# A minibinder against a Methylobacterium DUF695 protein

The starting design is a 63-residue minibinder that lays its second helix across a β-sheet of the target, a DUF695 domain-containing protein from Methylobacterium. Its C-terminal strand pairs with the sheet's edge, and its N-terminal segment rests on nearby loops.

Target sequence: MAFVCTVSQGAFRVQVFQAGVSGIAIINIGHDDAEPLNYSAAVGLDVLPGGLSELYFHIVEADGATGGEHLFWSGKDTGFIVNPEDREATLVSVLTGLKGLLSMIGPDEFVWFTYDERLPKKALLKFQAIRQTIERCGYAVMSTRASAGRKAWKAMRLPSAAIDIEEAEANPIDLRE

Starting binder: SPYKRTLPEVTRGRSPAYQKRMTDRVAFIKDAVRAIRANPTAEEIARAEAKKGVRVIQIDVGQ

Here is the predicted structure of the unmutated complex.
């Protein structure tokens, strides 16, 4: 066990880069105590074909011995990095980065993808925290029909609250579907 | 290592457009991580913003 979490005490730094409609929030989440390995969470927006923004997440390992970096592509690939006791604080730091990213870039709409399969309990809770963060940033979240083993989610910036009052006919349609 | 899948491995069988987009994403992420690890001064950040047409904001939590 070599991972030392740097966000566990509730003090951390988020750095957000904006390049046009693209952007990325980086959070240093820890390092190895024996090897020159440093770990960051990356939360970003880039552009799909057709111009719609896509939200993505990665953990990035920087190797001080080689000067190289490695991106992890799946949570299954990172389970050995963040200790169980540090995972909640790590998630909080990532959600803070997500909030900063959305505030700075401010897309009118964006999408993200999940696998079309039943998520384990922990993965479902993480997804719900992500969704709640997006909703608190002023977006309505909805899902689409799965395709090619993946489910797409879409966030659309809500109009001003006055529209909700005009729908006081108590239309219970959850914009999230 | 089964935990360290490479860019070619994760893009195998996908369209050329997808492969290019993931290549560009990886480069963008690596550049951002490298920039942060260089620990630039506010002055260095401002010069990079002007030269590269990017903006950088820092958020400190739990001060």
């Amino acid at each position: 066990m070599a991972f030392v979490c740097t966000v566990s005490q509730g003090a951390f730094r988020v750095q957000v880069f904006q390049a046009g409609v693209s952007g990325i929030a980086i959070i240093n989440i820890g390092h190895d105590d024996a090897e020159p390995l440093n770990y960051s969470a990356a939360v970003g927006l880039d552009v799909l074909p057709g111009g719609l923004s896509e939200l993505y997440f990665h953990i990035v390992e920087a190797d001080g011995a080689t000067g190289g970096e490695h991106l992890f592509w799946s949570g299954k690939d990172t389970g050995f990095i963040v200790n169980p006791e540090d995972r909640e604080a790590t998630l909080v730091s990532v959600l803070t980065g997500l909030k900063g990213l959305l505030s700075m870039i401010g897309p009118d709409e964006f999408v993200w993808f999940t696998y079309d399969e039943r998520l384990p309990k922990k993965a479902l809770l993480k997804f719900q925290a992500i969704r709640q963060t997006i909703e608190r940033c002023g977006y309505a979240v909805m899902s689409t029909r799965a395709s090619a083993g993946r489910k797409a989610w879409k966030a659309m910036r809500l109009p001003s609250a006055a529209i909700d009052i005009e729908e006081a006919e108590a239309n219970p349609i959850d914009l999230r579907e | 290592s089964p935990y360290k899948r490479t860019l070619p491995e994760v893009t195998r069988g996908r369209s050329p457009a997808y492969q290019k987009r993931m290549t560009d994403r990886v480069a963008f992420i690596k550049d951002a991580v490298r920039a942060i690890r260089a620990n630039p001064t506010a002055e260095e950040i401002a010069r990079a913003e002007a030269k590269k047409g990017v903006r950088v904001i820092q958020i400190d939590v739990g001060q």

All structures and binding outcomes here come from prediction rather than experiment. Each mutant carries several swaps in the binder and is compared with the current lead, the best design so far.

## The second helix and its flanking contacts

R5M+R21D+V56L leaves predicted affinity about unchanged. In the binder's second helix, Arg21 formed a salt bridge with target Glu54, whereas Asp21 touches target Pro49 and sits near the like charge of target Asp46. Met5 gives up a salt bridge to target Asp77 but makes a backbone hydrogen bond to target Trp73, and Leu56 adds contact with target Gln15. The new contacts may offset the lost ion pairs.

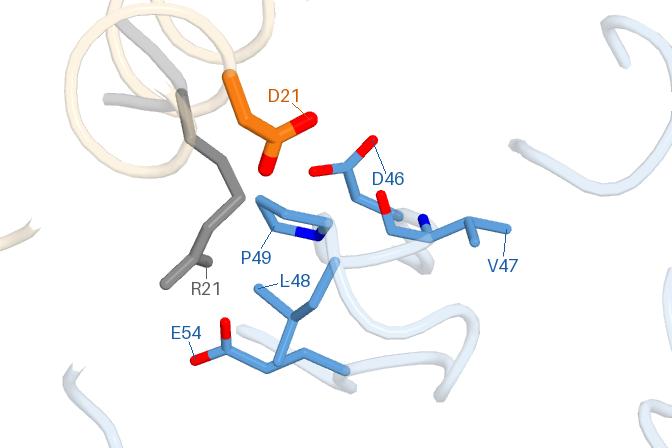
R21D beside target Asp46, Pro49 and Glu54, with the old side chain gray, the new one orange and target residues blue. Only one of the repeated predictions is pictured each time, with dashes for its possible hydrogen bonds; the text counts only contacts that most of the models share.

R25N+R34Y is expected to reduce affinity sharply. Binder Arg25 paired with target Asp46 and Glu54, and binder Arg34 with target Glu69. Neutral replacements cannot form these salt bridges, a plausible cause, but the mutant has no reliable modelled placement to inspect.

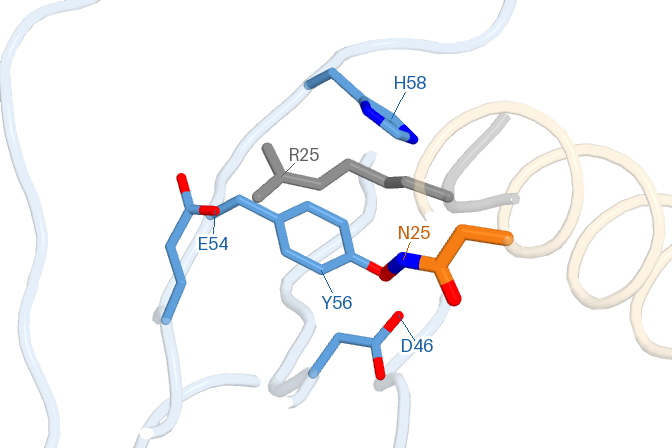
R25N with target Asp46, Glu54, Tyr56 and His58.

With K4R+V56A, predicted affinity holds steady. In the binder's N-terminal loop, Arg4 reproduces the lysine's salt bridge to target Glu61 and its packing on target His70 and Phe72. On the binder's strand, the smaller Ala56 still reaches target Phe17.

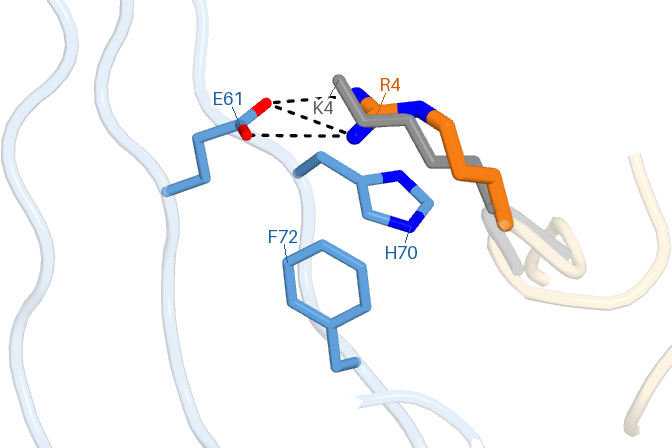
K4R with target Glu61, His70 and Phe72.

The calculation is indifferent to V10I+K30L. Ile10, in the binder's first helix, rests on target Trp73 as valine did. Leu30 stays against target Glu69 but loses the lysine's hydrogen bond to that residue's backbone and its contact with target Leu71, both apparently dispensable.

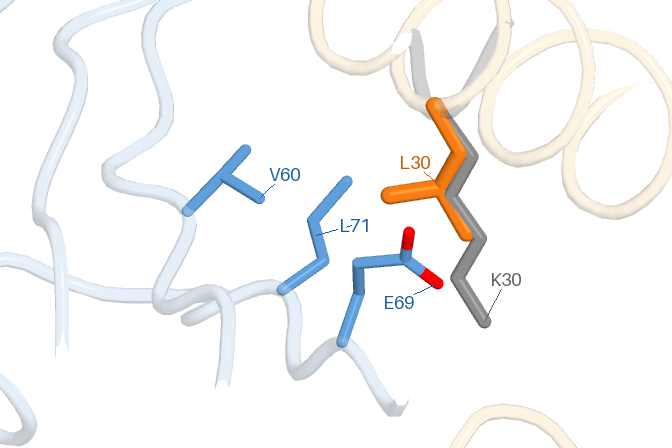
K30L with target Val60, Glu69 and Leu71.

K4R+R14I+K30N also brings no clear change in predicted affinity. Replacing the binder's loop residue Arg14 removes a positive charge near target Arg150, with no evident net benefit. Binder Asn30 still lies against target Glu69, and Arg4 again stands in for lysine.

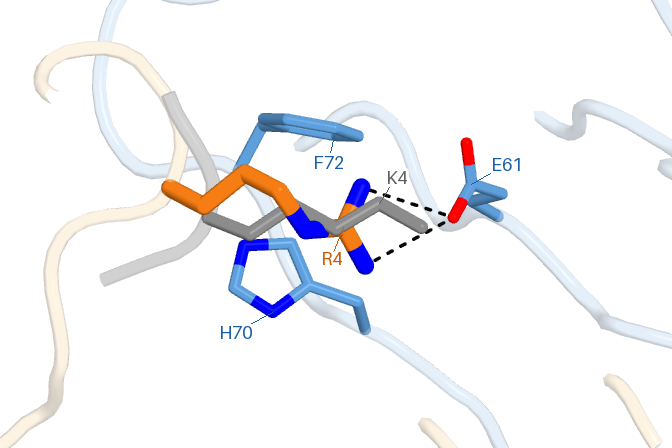
K4R alongside target Glu61, His70 and Phe72.

R21Y+V54I is expected to enhance affinity, and it becomes the current lead. Where Arg21 touched target Leu48 and paired with target Glu54, Tyr21 spreads over the target's Asp46, Val47, Leu48 and Pro49 and hydrogen-bonds to Glu54. Tyrosine plausibly suits this patch by offering both a broad ring and a polar tip. Binder Ile54, in the loop before the strand, keeps the valine's contact with target Ala19. Its share of the gain cannot be separated.

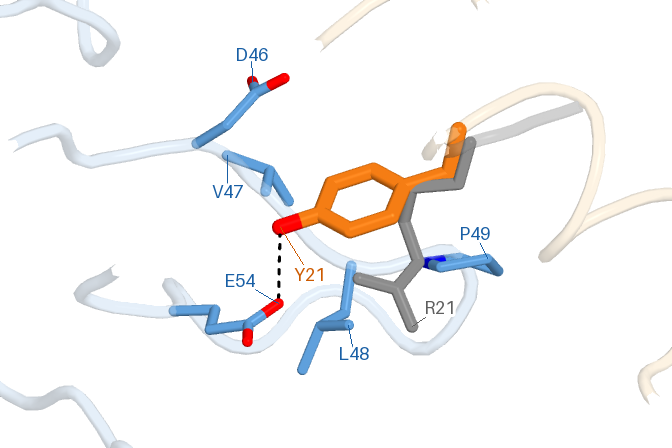
R21Y with target Asp46, Val47, Leu48, Pro49 and Glu54.

Predicted affinity falls steeply with T6M+A17M+R25I, and the model cannot place the binder with confidence. In the current lead, Thr6 only grazes target Trp73 and Ala17 rests on target Pro49. Arg25 pairs with target Glu54, lies on target Tyr56 and hydrogen-bonds to target His58. Isoleucine has neither its charge nor its reach, making that swap the chief suspect, though the methionines may contribute.

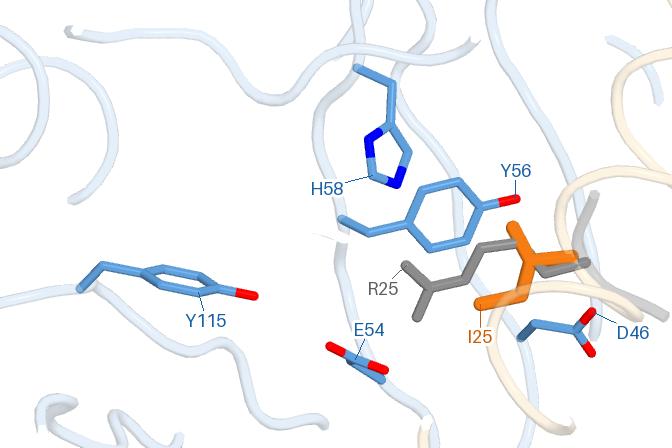
R25I with target Asp46, Glu54, Tyr56 and His58.

R5L+K30H+R34M is disfavored by the calculation. Binder Leu5 loses the salt bridge to target Asp77 and the backbone hydrogen bond to target Trp73, while Met34 loses the salt bridge to target Glu69. His30 hydrogen-bonds to that glutamate but leaves target Leu71. Since an earlier mutant tolerated losing Arg5, the loss of Arg34, or of several positive charges together, may matter more.

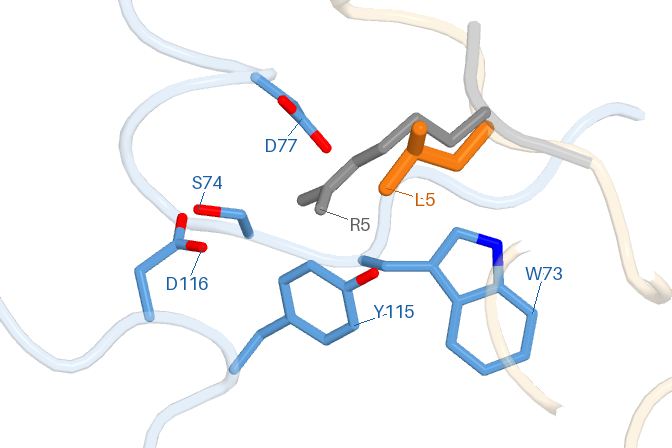
R5L with target Trp73, Ser74 and Asp77.

## The acidic patch and the paired strand

Y21R+V56F+V61Y is neither favored nor disfavored. The restored binder Arg21 forms salt bridges with target Asp46 and Glu54 but covers less of the patch. On the binder's strand, Phe56 adds contact with target Gln15, and Tyr61 extends beyond target Phe12 to target Val14 and Thr96. These gains may balance the loss of Tyr21, which stays in the current lead.

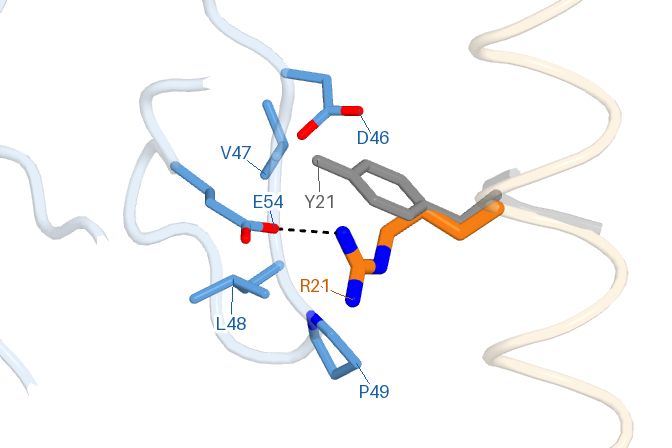
Y21R with target Asp46, Leu48, Pro49 and Glu54.

For Y21K+V61F+G62T, predicted affinity falls. Binder Lys21 pairs with target Asp46 but gives up the tyrosine's contacts with target Leu48 and Glu54. Phe61 packs much as Tyr61 did, and Thr62, like glycine, only brushes target Gly10 and Ala11. Binder Arg25 also loses its hydrogen bond to target His58. Poorer fit around positions 21 and 25 is one possible cause.

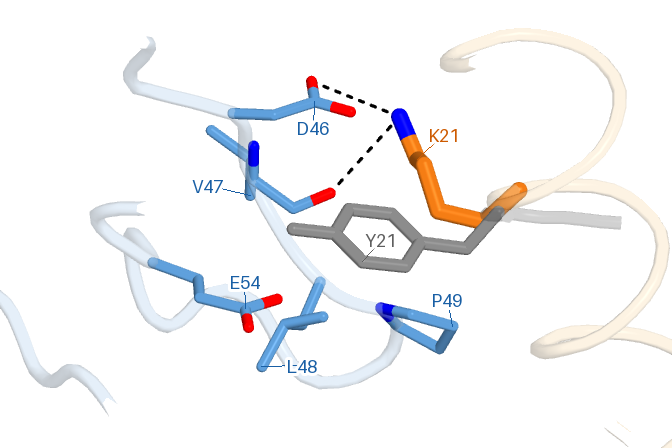
Y21K with target Asp46, Val47, Leu48, Pro49 and Glu54.

Y18H+R25E+R55Q is expected to reduce affinity. Binder Glu25 keeps the contacts with target Tyr56 and His58 but turns the salt bridge with target Glu54 into a meeting of like charges, the likeliest cost. His18, in the same helix, finds a new contact with target Leu175. Gln55 preserves the strand's backbone pairing with target Gln18.

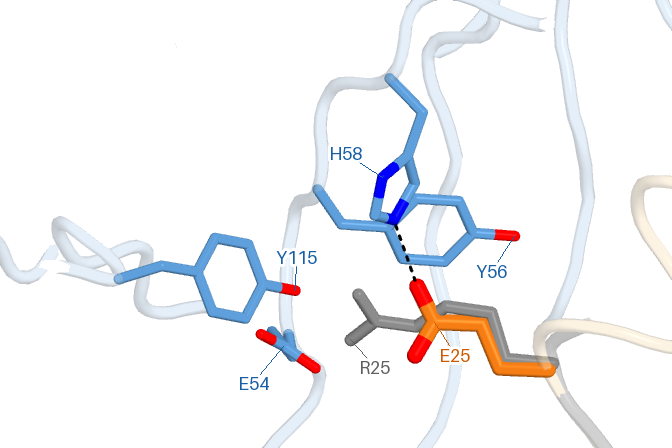
R25E with target Glu54, Tyr56 and His58.

## The N-terminal loop and the helix face

Predicted affinity stays level with K4R+K30S+V56F. Binder Arg4 keeps the lysine's contacts, Ser30 trades packing for a hydrogen bond to target Glu69, and Phe56 lies on target Gln15 and Phe17. Positions 30 and 56 seem to accept quite different sizes.

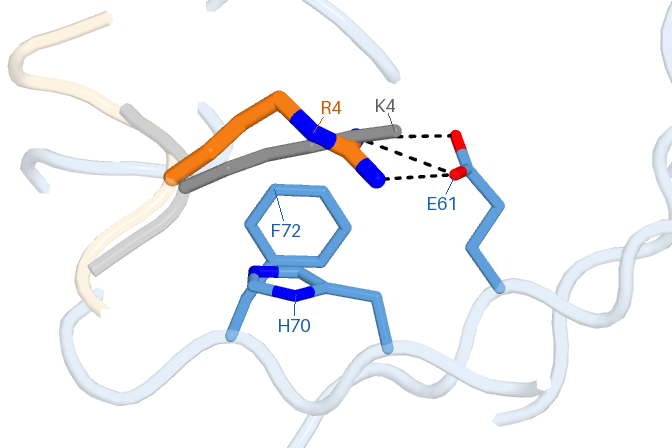
K4R near target Glu61, His70 and Phe72.

K4R+V33I makes no appreciable difference to the calculation. Binder Arg4 behaves as before, and Ile33 occupies the valine's hydrophobic site on target Ile26 and Val60. The extra carbon fits but finds no new partner.

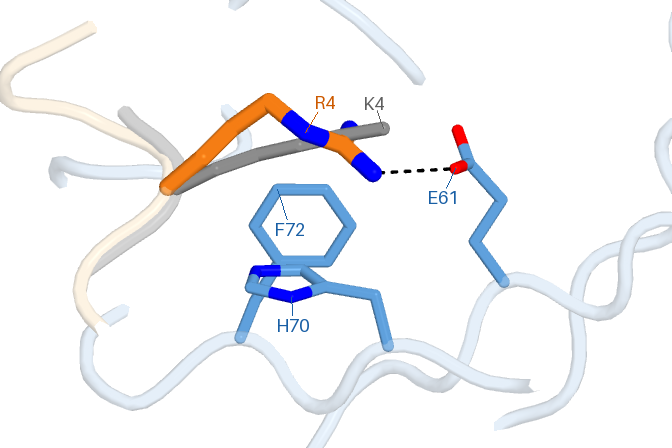
K4R and the target's Glu61, His70 and Phe72.

K4R+Y18F is likewise expected to leave affinity much the same. Binder Arg4 retains the salt bridge to target Glu61. Phe18 skims target Leu48 and Pro49 just as tyrosine did, suggesting that the hydroxyl contributes little.

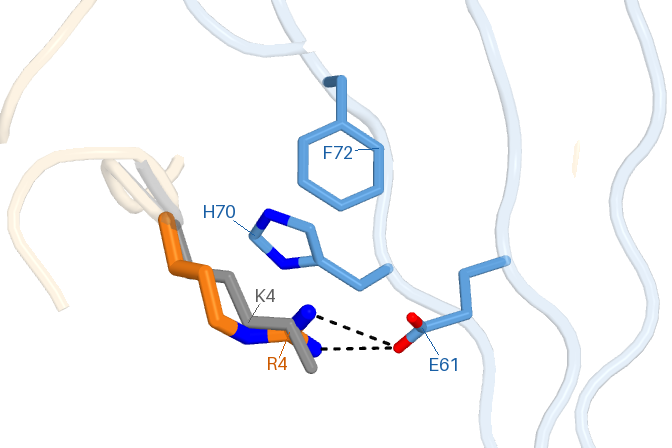
K4R next to target Glu61, His70 and Phe72.

## The sheet surface and its rim

Predicted affinity rises with E44A+E49M+D60N, which becomes the current lead. In the binder's third helix, Glu49 had no steady target contact, but Met49 packs on target Phe17, a natural partner for a flexible nonpolar chain. Position 44 stays out of contact, and Asn60, on the strand, gives up the salt bridge to target Arg13. The added packing may outweigh that loss. Shedding negative charge could also help against a site with several acidic residues, but no swap is tested alone.

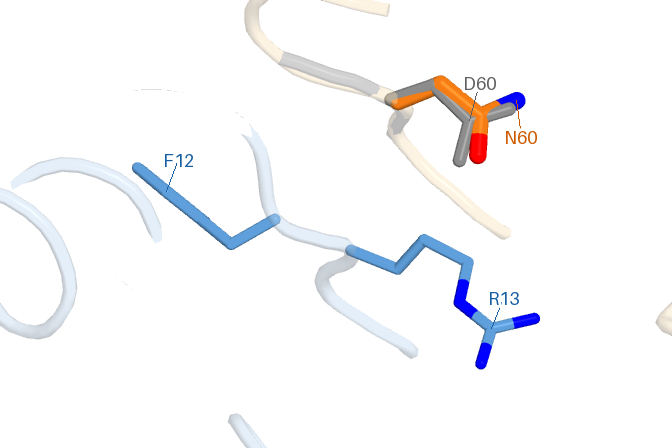
D60N with target Phe12 and Arg13.

The calculation disfavors R25F+I54V. Binder Phe25 settles on the target's Ile24, Gly44, Leu45 and Asp46, abandoning the arginine's contacts with target Glu54, Tyr56 and His58. Binder Lys4 and Arg5 lose their salt bridges too. Val54 touches target Phe17, as Ile54 now does in the current lead, so losing the arginine seems the likelier cause.

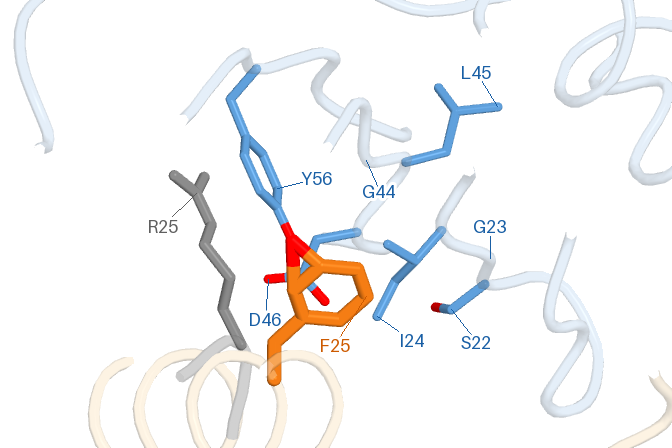
R25F with target Ile24, Gly44, Leu45, Asp46 and Tyr56.

With A17Q+R37K, predicted affinity is essentially unchanged. Binder Gln17 rests on target Pro49 as alanine did. Farther along the second helix, Lys37 loses the arginine's packing on target Ala62 and only grazes target Gly64, suggesting that this contact carries little weight.

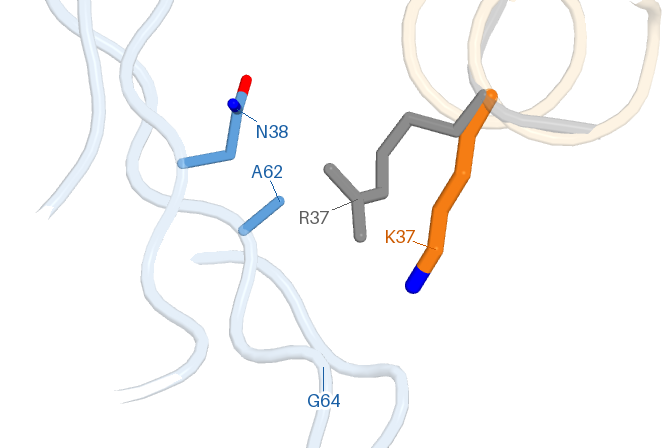
R37K with target Asn38, Ala62 and Gly64.

## What the target wants

The best design overall carries R21Y+V54I and E44A+E49M+D60N. Its predicted affinity is far above that of the starting design, and its interface is modelled with confidence.

Final binder: SPYKRTLPEVTRGRSPAYQKYMTDRVAFIKDAVRAIRANPTAEAIARAMAKKGIRVIQINVGQ

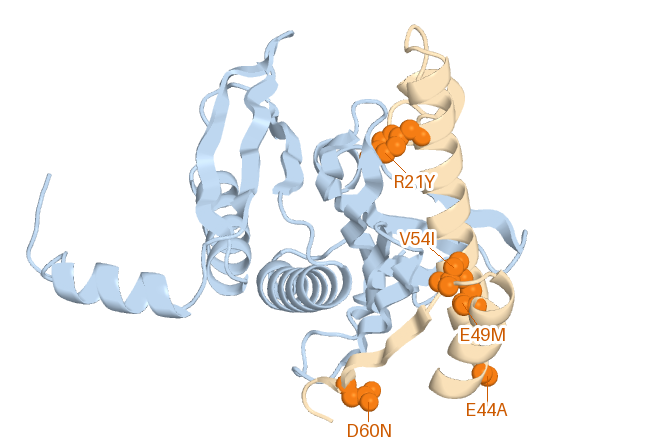
The final complex, with the target pale blue, the binder pale orange and side chains that differ from the start shown as orange spheres.

The predictions favor a nonpolar helix face, with binder Val26, Phe28, Ile29, Ala32, Val33 and Ile36 covering the target's Phe17, Ile24, Ile26, Val60 and Leu71. Binder Met49 and Ile54 add packing around target Phe17, while Leu7 and Val10 rest on target Trp73. Binder residues 55, 57, 59 and 61 pair through their backbones with the target's edge strand. Many of these positions are never varied, so their importance is inferred from the structure.

Among side chains, the clearest preference is for arginine at binder position 25, facing target Glu54, Tyr56 and His58. Every mutant replacing it, whether with a polar, aliphatic, acidic or aromatic residue, is disfavored, though each carries other swaps. With less certainty, the predictions favor tyrosine at binder position 21 and arginine at 34, opposite target Glu69.

Binder position 4 takes lysine or arginine equally well, position 56 accepts nonpolar residues from alanine to phenylalanine, and position 30 tolerates leucine, asparagine or serine. The main things to avoid, by these calculations, are giving up Arg25 and stripping several positive charges that face the target's acidic residues.